# Nanobody replacements at the interface with 6-carboxy-5,6,7,8-tetrahydropterin synthase

The target was bacterial 6-carboxy-5,6,7,8-tetrahydropterin synthase.

Target sequence: MYEIFVKMHFSSAHRLISYNGECSKLHGHNWEVMVYARTSKLNEIGIALDFKEFKKSVKEEIDKFDHVYLNDLEDYKDMNPTAENIARVLYNTLSKKINTDDIKIHMVEIWESEKQGARYFE

Starting nanobody, numbered sequentially: QVQLQESGGGLVQPGGSLRLSCAASGSTVSDLSMGWYRQDPGKGRELVALIFIEGLIVYAGSVKGRFTISRDNAKNTVYLEMSSLKPEDTAVYYCNAGEDEEIDEEEAFWGQGTQVTVSS

All structures and effects on binding described here were computed, not measured.

## CDR3 and the target loop at K25 and L26

On a first look, D100G, I103V and A108S together seemed neutral for predicted binding, and the starting design remained the baseline. In CDR3, D100 had only grazed target K25, and neither G100 nor either residue at 108 made a lasting contact. V103 kept the backbone hydrogen bond to target L26 and also packed against it. A bond between backbones can survive a change of side chain, which may explain the tolerance.

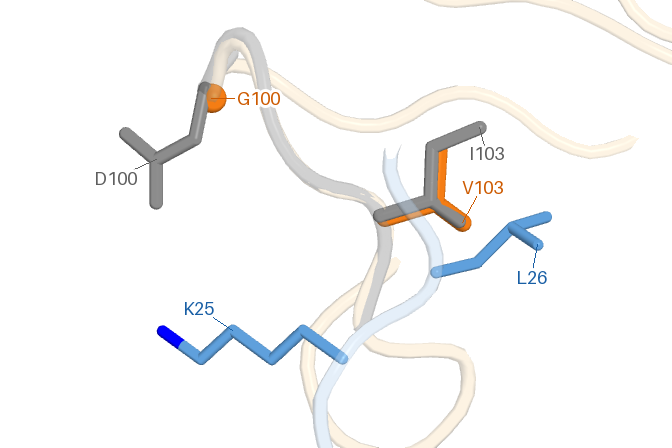
Binder replacements I103V and D100G near target K25 and L26, with old side chains in gray, new ones in orange and target residues in blue. Only one of the repeated predictions is pictured each time, with dashes for its possible hydrogen bonds; the text goes by what most predictions agree on, which may be fewer bonds.

Predicted binding after Y59T and E102Y was weaker, and the pair was dropped. In CDR2, Y59 had formed backbone hydrogen bonds with target H67 and Y69, whereas T59 kept only the first. Binder K64 also lost its bond to the backbone of target D63, although binder V58 gained contact with Y69. In CDR3, Y102 lay against target K25 and H27 as the glutamate had, but without a charge to complement the lysine. Either replacement could have been responsible.

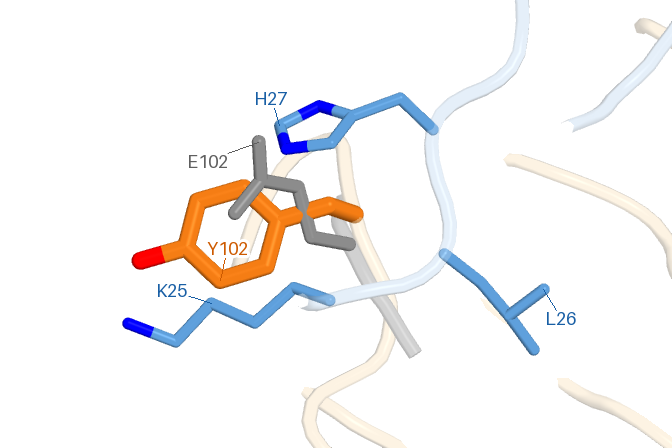
Binder replacement E102Y beside target K25, L26 and H27.

## CDR2 along the target strands and H67

When introduced into the nanobody, I57Y improved predicted binding, and this mutant became the baseline. The isoleucine had engaged target H67 only through a backbone hydrogen bond. Tyrosine kept that bond and added packing against the histidine, suggesting that a flat aromatic ring made better use of this surface.

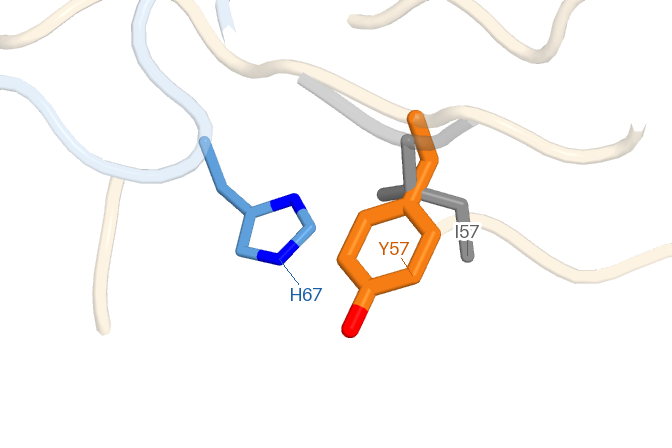
Binder replacement I57Y beside target H67.

L56I appeared to leave predicted binding unchanged and was not retained. L56 had rested on target strand residues S11, G28 and H29, while I56 exchanged S11 for N30. Framework residue L47 of the binder also gained contact with target L26. The two isomers seemed to cover slightly different patches about equally well.

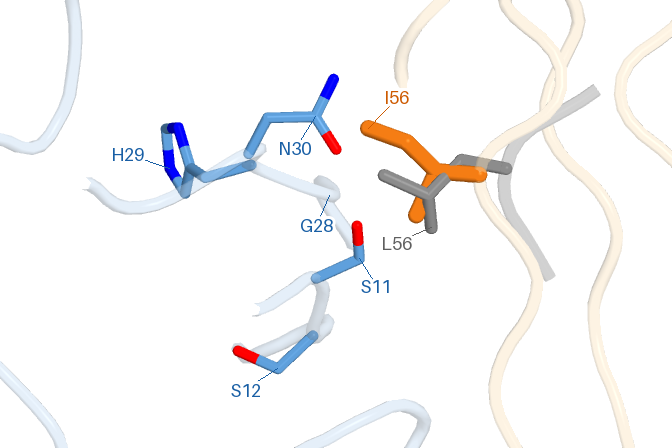
Binder replacement L56I among target S11, S12, G28, H29 and N30.

Binding after F52W, L56I and I103L was predicted to be far weaker, and the baseline stood. W52 touched the same target residues as F52, namely A13, L26, H27 and G28, and I56 shifted as before. L103 kept the backbone bond to target L26 and added packing, while binder Y57 gained a further hydrogen bond to target H67. These contacts did not explain the decline. Since L56I alone had been neutral, a poor fit of the bulky tryptophan was plausible, though it was not tested separately.

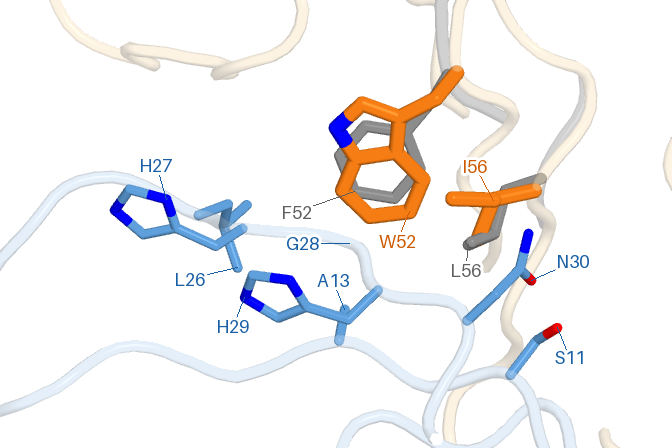
Binder replacements F52W and L56I with target S11, A13, L26, H27, G28, H29 and N30.

Introduced together, L56Y, Y57M and V58K severely impaired predicted binding and were discarded. The original three residues had covered the target strands and the H67 loop, with V58 against S12, A13, H67 and V68. The mutant could not be placed reliably on the target, so its contacts were unknown. A long, charged lysine may have been ill suited to the valine's site, but the larger residue at 56 and the loss of the ring at 57 could also have contributed.

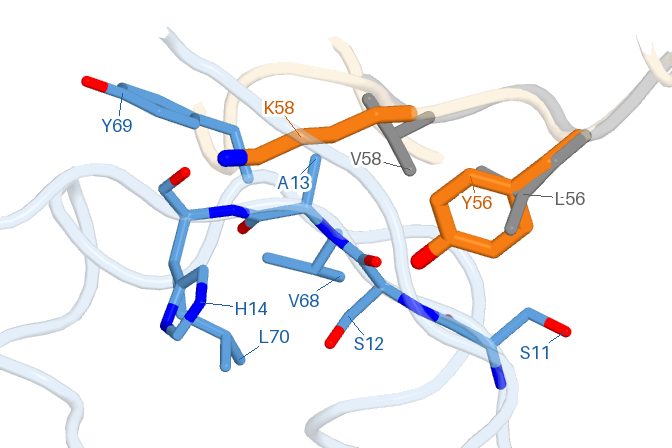
Binder replacements L56Y and V58K, laid onto the earlier design's pose, with target S11, S12, A13, H14, V68, Y69 and L70.

V58P on its own appeared to hurt predicted binding greatly and was rejected. Proline touched the same target residues as valine, but neighboring Y57 lost its backbone hydrogen bond to target H67. New packing of binder Y59 on H67 and a backbone bond from binder G61 to target D72 did not compensate. Proline restricts the backbone and lacks an amide hydrogen, so it probably distorted the stretch of CDR2 that paired with the target.

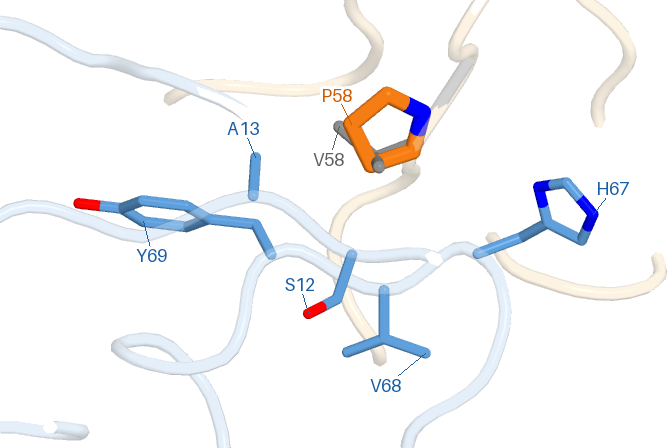
Binder replacement V58P among target S12, A13, H67, V68 and Y69.

Predicted binding after L56M was about the same, and leucine stayed in the baseline. Methionine kept the contacts with target S11 and G28 but gave up H29. Position 56 thus seemed to accept several aliphatic shapes of similar size.

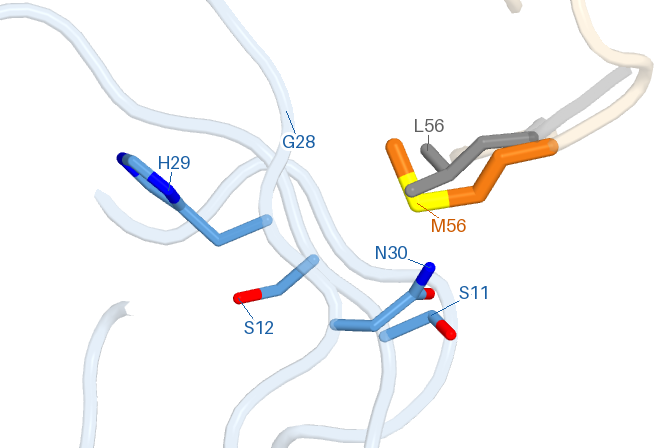
Binder replacement L56M near target S11, S12, G28, H29 and N30.

## CDR2 together with CDR3 position 103

When combined, L56I, Y57I and I103V impaired predicted binding and were not kept. I56 again moved from target S11 toward N30, and V103 held its backbone bond to target L26 while packing against it. Restoring isoleucine at 57 preserved the backbone bond to target H67 but removed the packing. That reversal was the likeliest cause, because the other two replacements had appeared in neutral mutants.

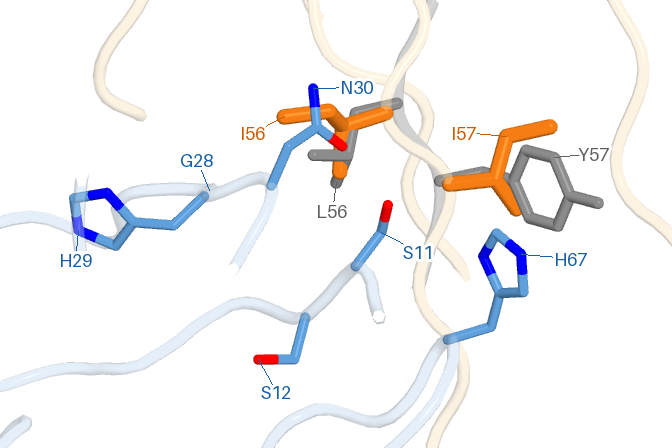
Binder replacements L56I and Y57I with target S11, S12, G28, H29, N30 and H67.

F52Y, Y57E and I103V seemed to hurt predicted binding badly, leaving the baseline unchanged. Y52 retained only target G28, losing A13, L26 and H27, and E57 kept its backbone bond to target H67 without packing there. V103 behaved as before. Binder L50, L56 and V58 lost contact with target L26, H29 and H67, respectively, although V58 reached Y69. The added hydroxyl at 52 may have pushed the ring out of its site, but its effect could not be separated from the change at 57.

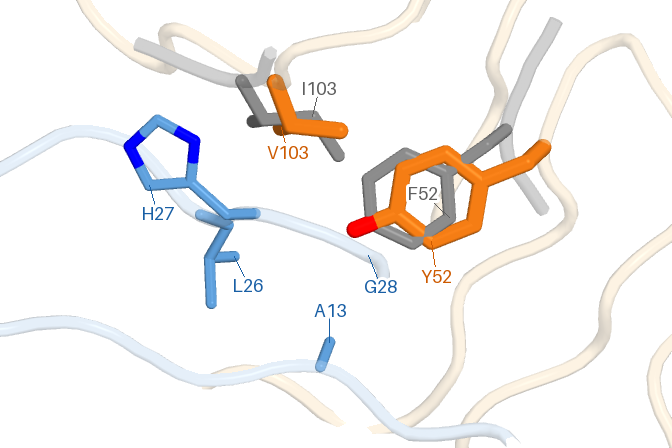
Binder replacements F52Y and I103V with target A13, L26, H27 and G28.

## CDR3 near target R15, K25 and L26

Binding after I103V alone was predicted to be essentially the same, and isoleucine was kept. Both residues formed the backbone hydrogen bond with target L26, so the methyl group that distinguished them apparently contributed little.

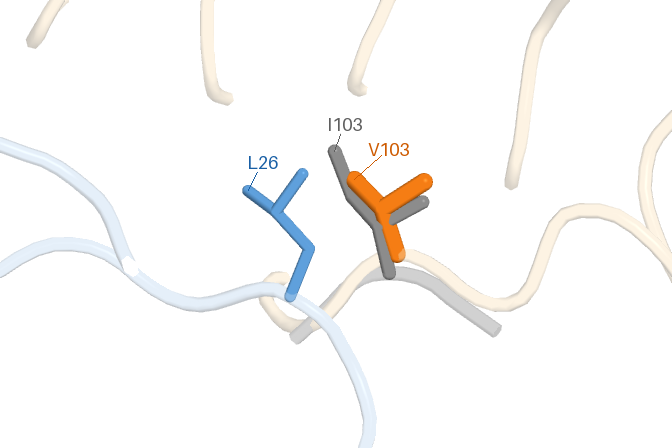
Binder replacement I103V beside target L26.

When introduced into the baseline, D104W had no clear effect on predicted binding and was not adopted. Aspartate had touched only target K25, whereas tryptophan spread across C23, S24 and K25. The wider contact brought no benefit, perhaps because it was offset by the loss of a negative charge near the lysine.

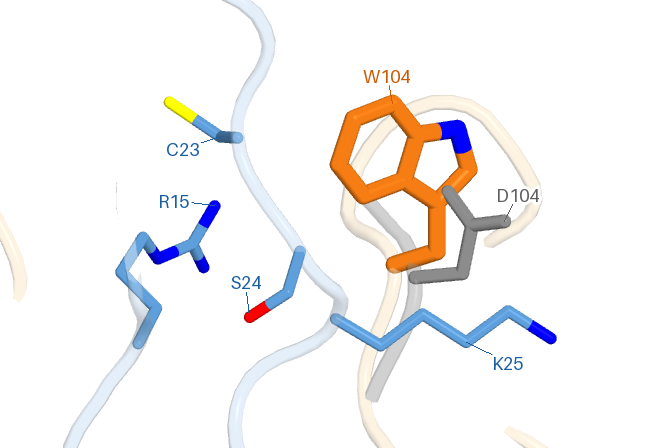
Binder replacement D104W near target R15, C23, S24 and K25.

E105Y appeared to hurt predicted binding, so glutamate was retained. E105 had formed a salt bridge with target R15, and tyrosine made no persistent contact in its place. This single replacement suggested that the charge pair contributed to the interface.

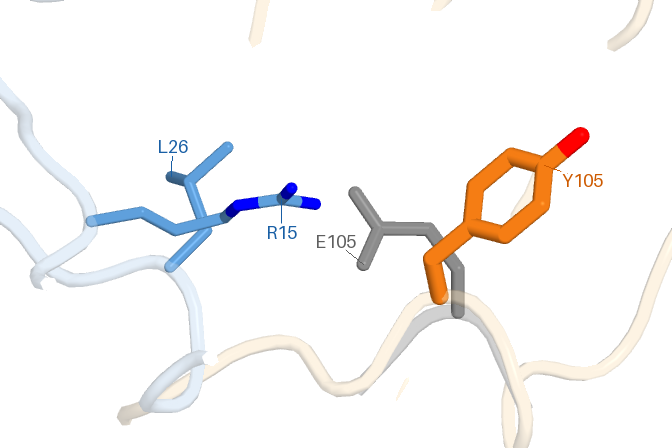
Binder replacement E105Y near target R15 and L26.

## CDR2 at target H67, with CDR3 position 104

Predicted binding after Y57F was about the same, and tyrosine remained in the baseline. Phenylalanine preserved both the backbone hydrogen bond to target H67 and the packing against it. The advantage over isoleucine therefore seemed to come from the ring, with little need for the hydroxyl.

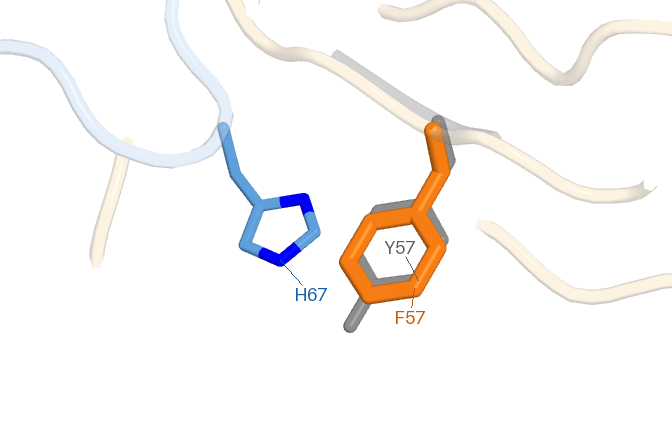
Binder replacement Y57F beside target H67.

Introduced together, L56I, V58A and D104E improved predicted binding, and all three entered the baseline. I56 lay on target G28, H29 and N30, the smaller A58 kept all of the valine's partners, and E104 still touched target K25. Elsewhere in the binder, Y57 gained another hydrogen bond to target H67, G61 formed a backbone bond to target D72, and E105 packed against target L26. Alanine may have let CDR2 settle closer, and glutamate offered more reach toward the lysine, but neither was tested alone.

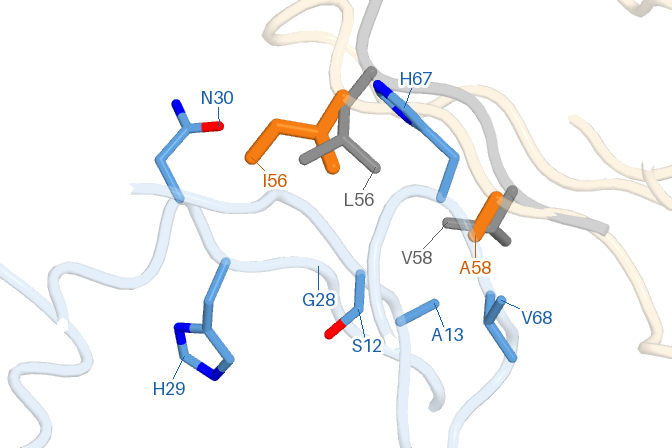
Binder replacements V58A and L56I with target S12, A13, G28, H29, N30, H67 and V68.

## The interface margin and target L26

E107D seemed neutral for predicted binding and was not carried forward. Neither residue at this CDR3 position made sustained contact with the target, consistent with the lack of effect from shortening the side chain while keeping its charge.

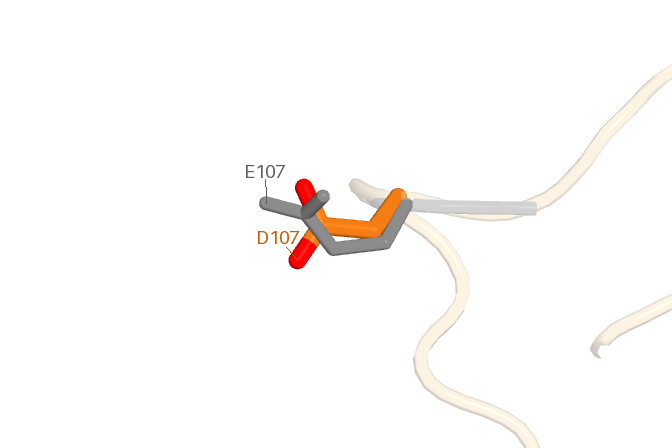
Binder replacement E107D, with no target residue close enough to be drawn.

Binding after E54S and I103L was predicted to be stronger, and this mutant became the baseline. Neither glutamate nor serine at CDR2 position 54 held a contact with the target. L103, like I103 in the preceding baseline, formed a backbone bond with target L26 and packed against it, so the contacts did not account for the gain. Its presence here did suggest that the earlier decline with F52W, L56I and I103L had come from the tryptophan.

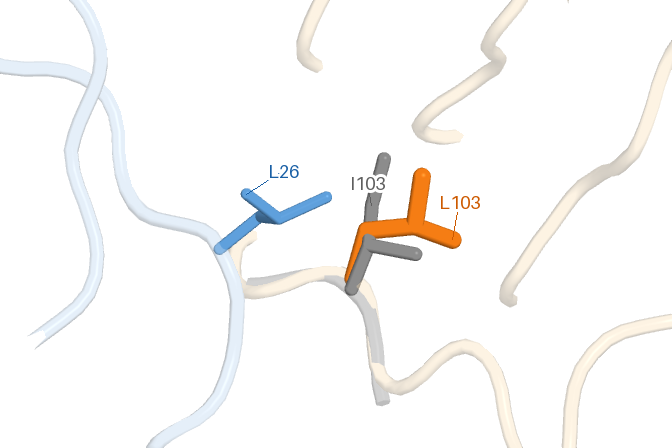
Binder replacement I103L beside target L26.

## What the predictions favored at this site

The best design carried E54S, L56I, I57Y, V58A, I103L and D104E. Its interface was modelled with confidence, and its predicted binding was far stronger than that of the starting nanobody.

Final sequence: QVQLQESGGGLVQPGGSLRLSCAASGSTVSDLSMGWYRQDPGKGRELVALIFISGIYAYAGSVKGRFTISRDNAKNTVYLEMSSLKPEDTAVYYCNAGEDEELEEEEAFWGQGTQVTVSS

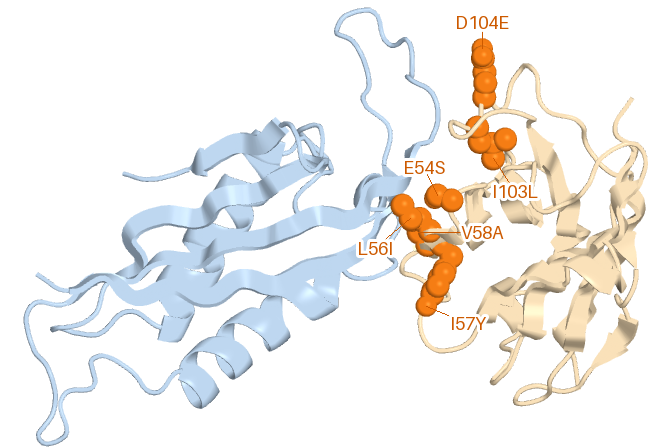
The whole final complex, with the target in pale blue, the binder in pale orange and side chains that differ from the start as orange spheres.

The predictions favored a CDR2 whose backbone, at positions 57 and 59, hydrogen-bonded to target H67 and Y69. They preferred an aromatic ring at 57 against H67, a small nonpolar residue at 58 against target A13 and V68, and phenylalanine at 52 against target A13 and L26 to G28. Position 56 accepted leucine, isoleucine or methionine. Around this core, binder L47 and L50 packed on target Y69 and L26, and binder G61 and K64 added hydrogen bonds.

In CDR3, the predictions favored an aliphatic residue at 103, bonded through its backbone to target L26, and glutamate at 105 to pair with target R15. E104 formed a salt bridge with target K25 in the best design, although that position also tolerated tryptophan.

The clearest replacements to avoid were proline at 58, tyrosine at 105 and a return to isoleucine at 57. Larger rings at 52, tyrosine at 56 or 102, methionine or glutamate at 57, lysine at 58 and threonine at 59 also accompanied weaker predicted binding, but only in combinations that left their individual effects uncertain.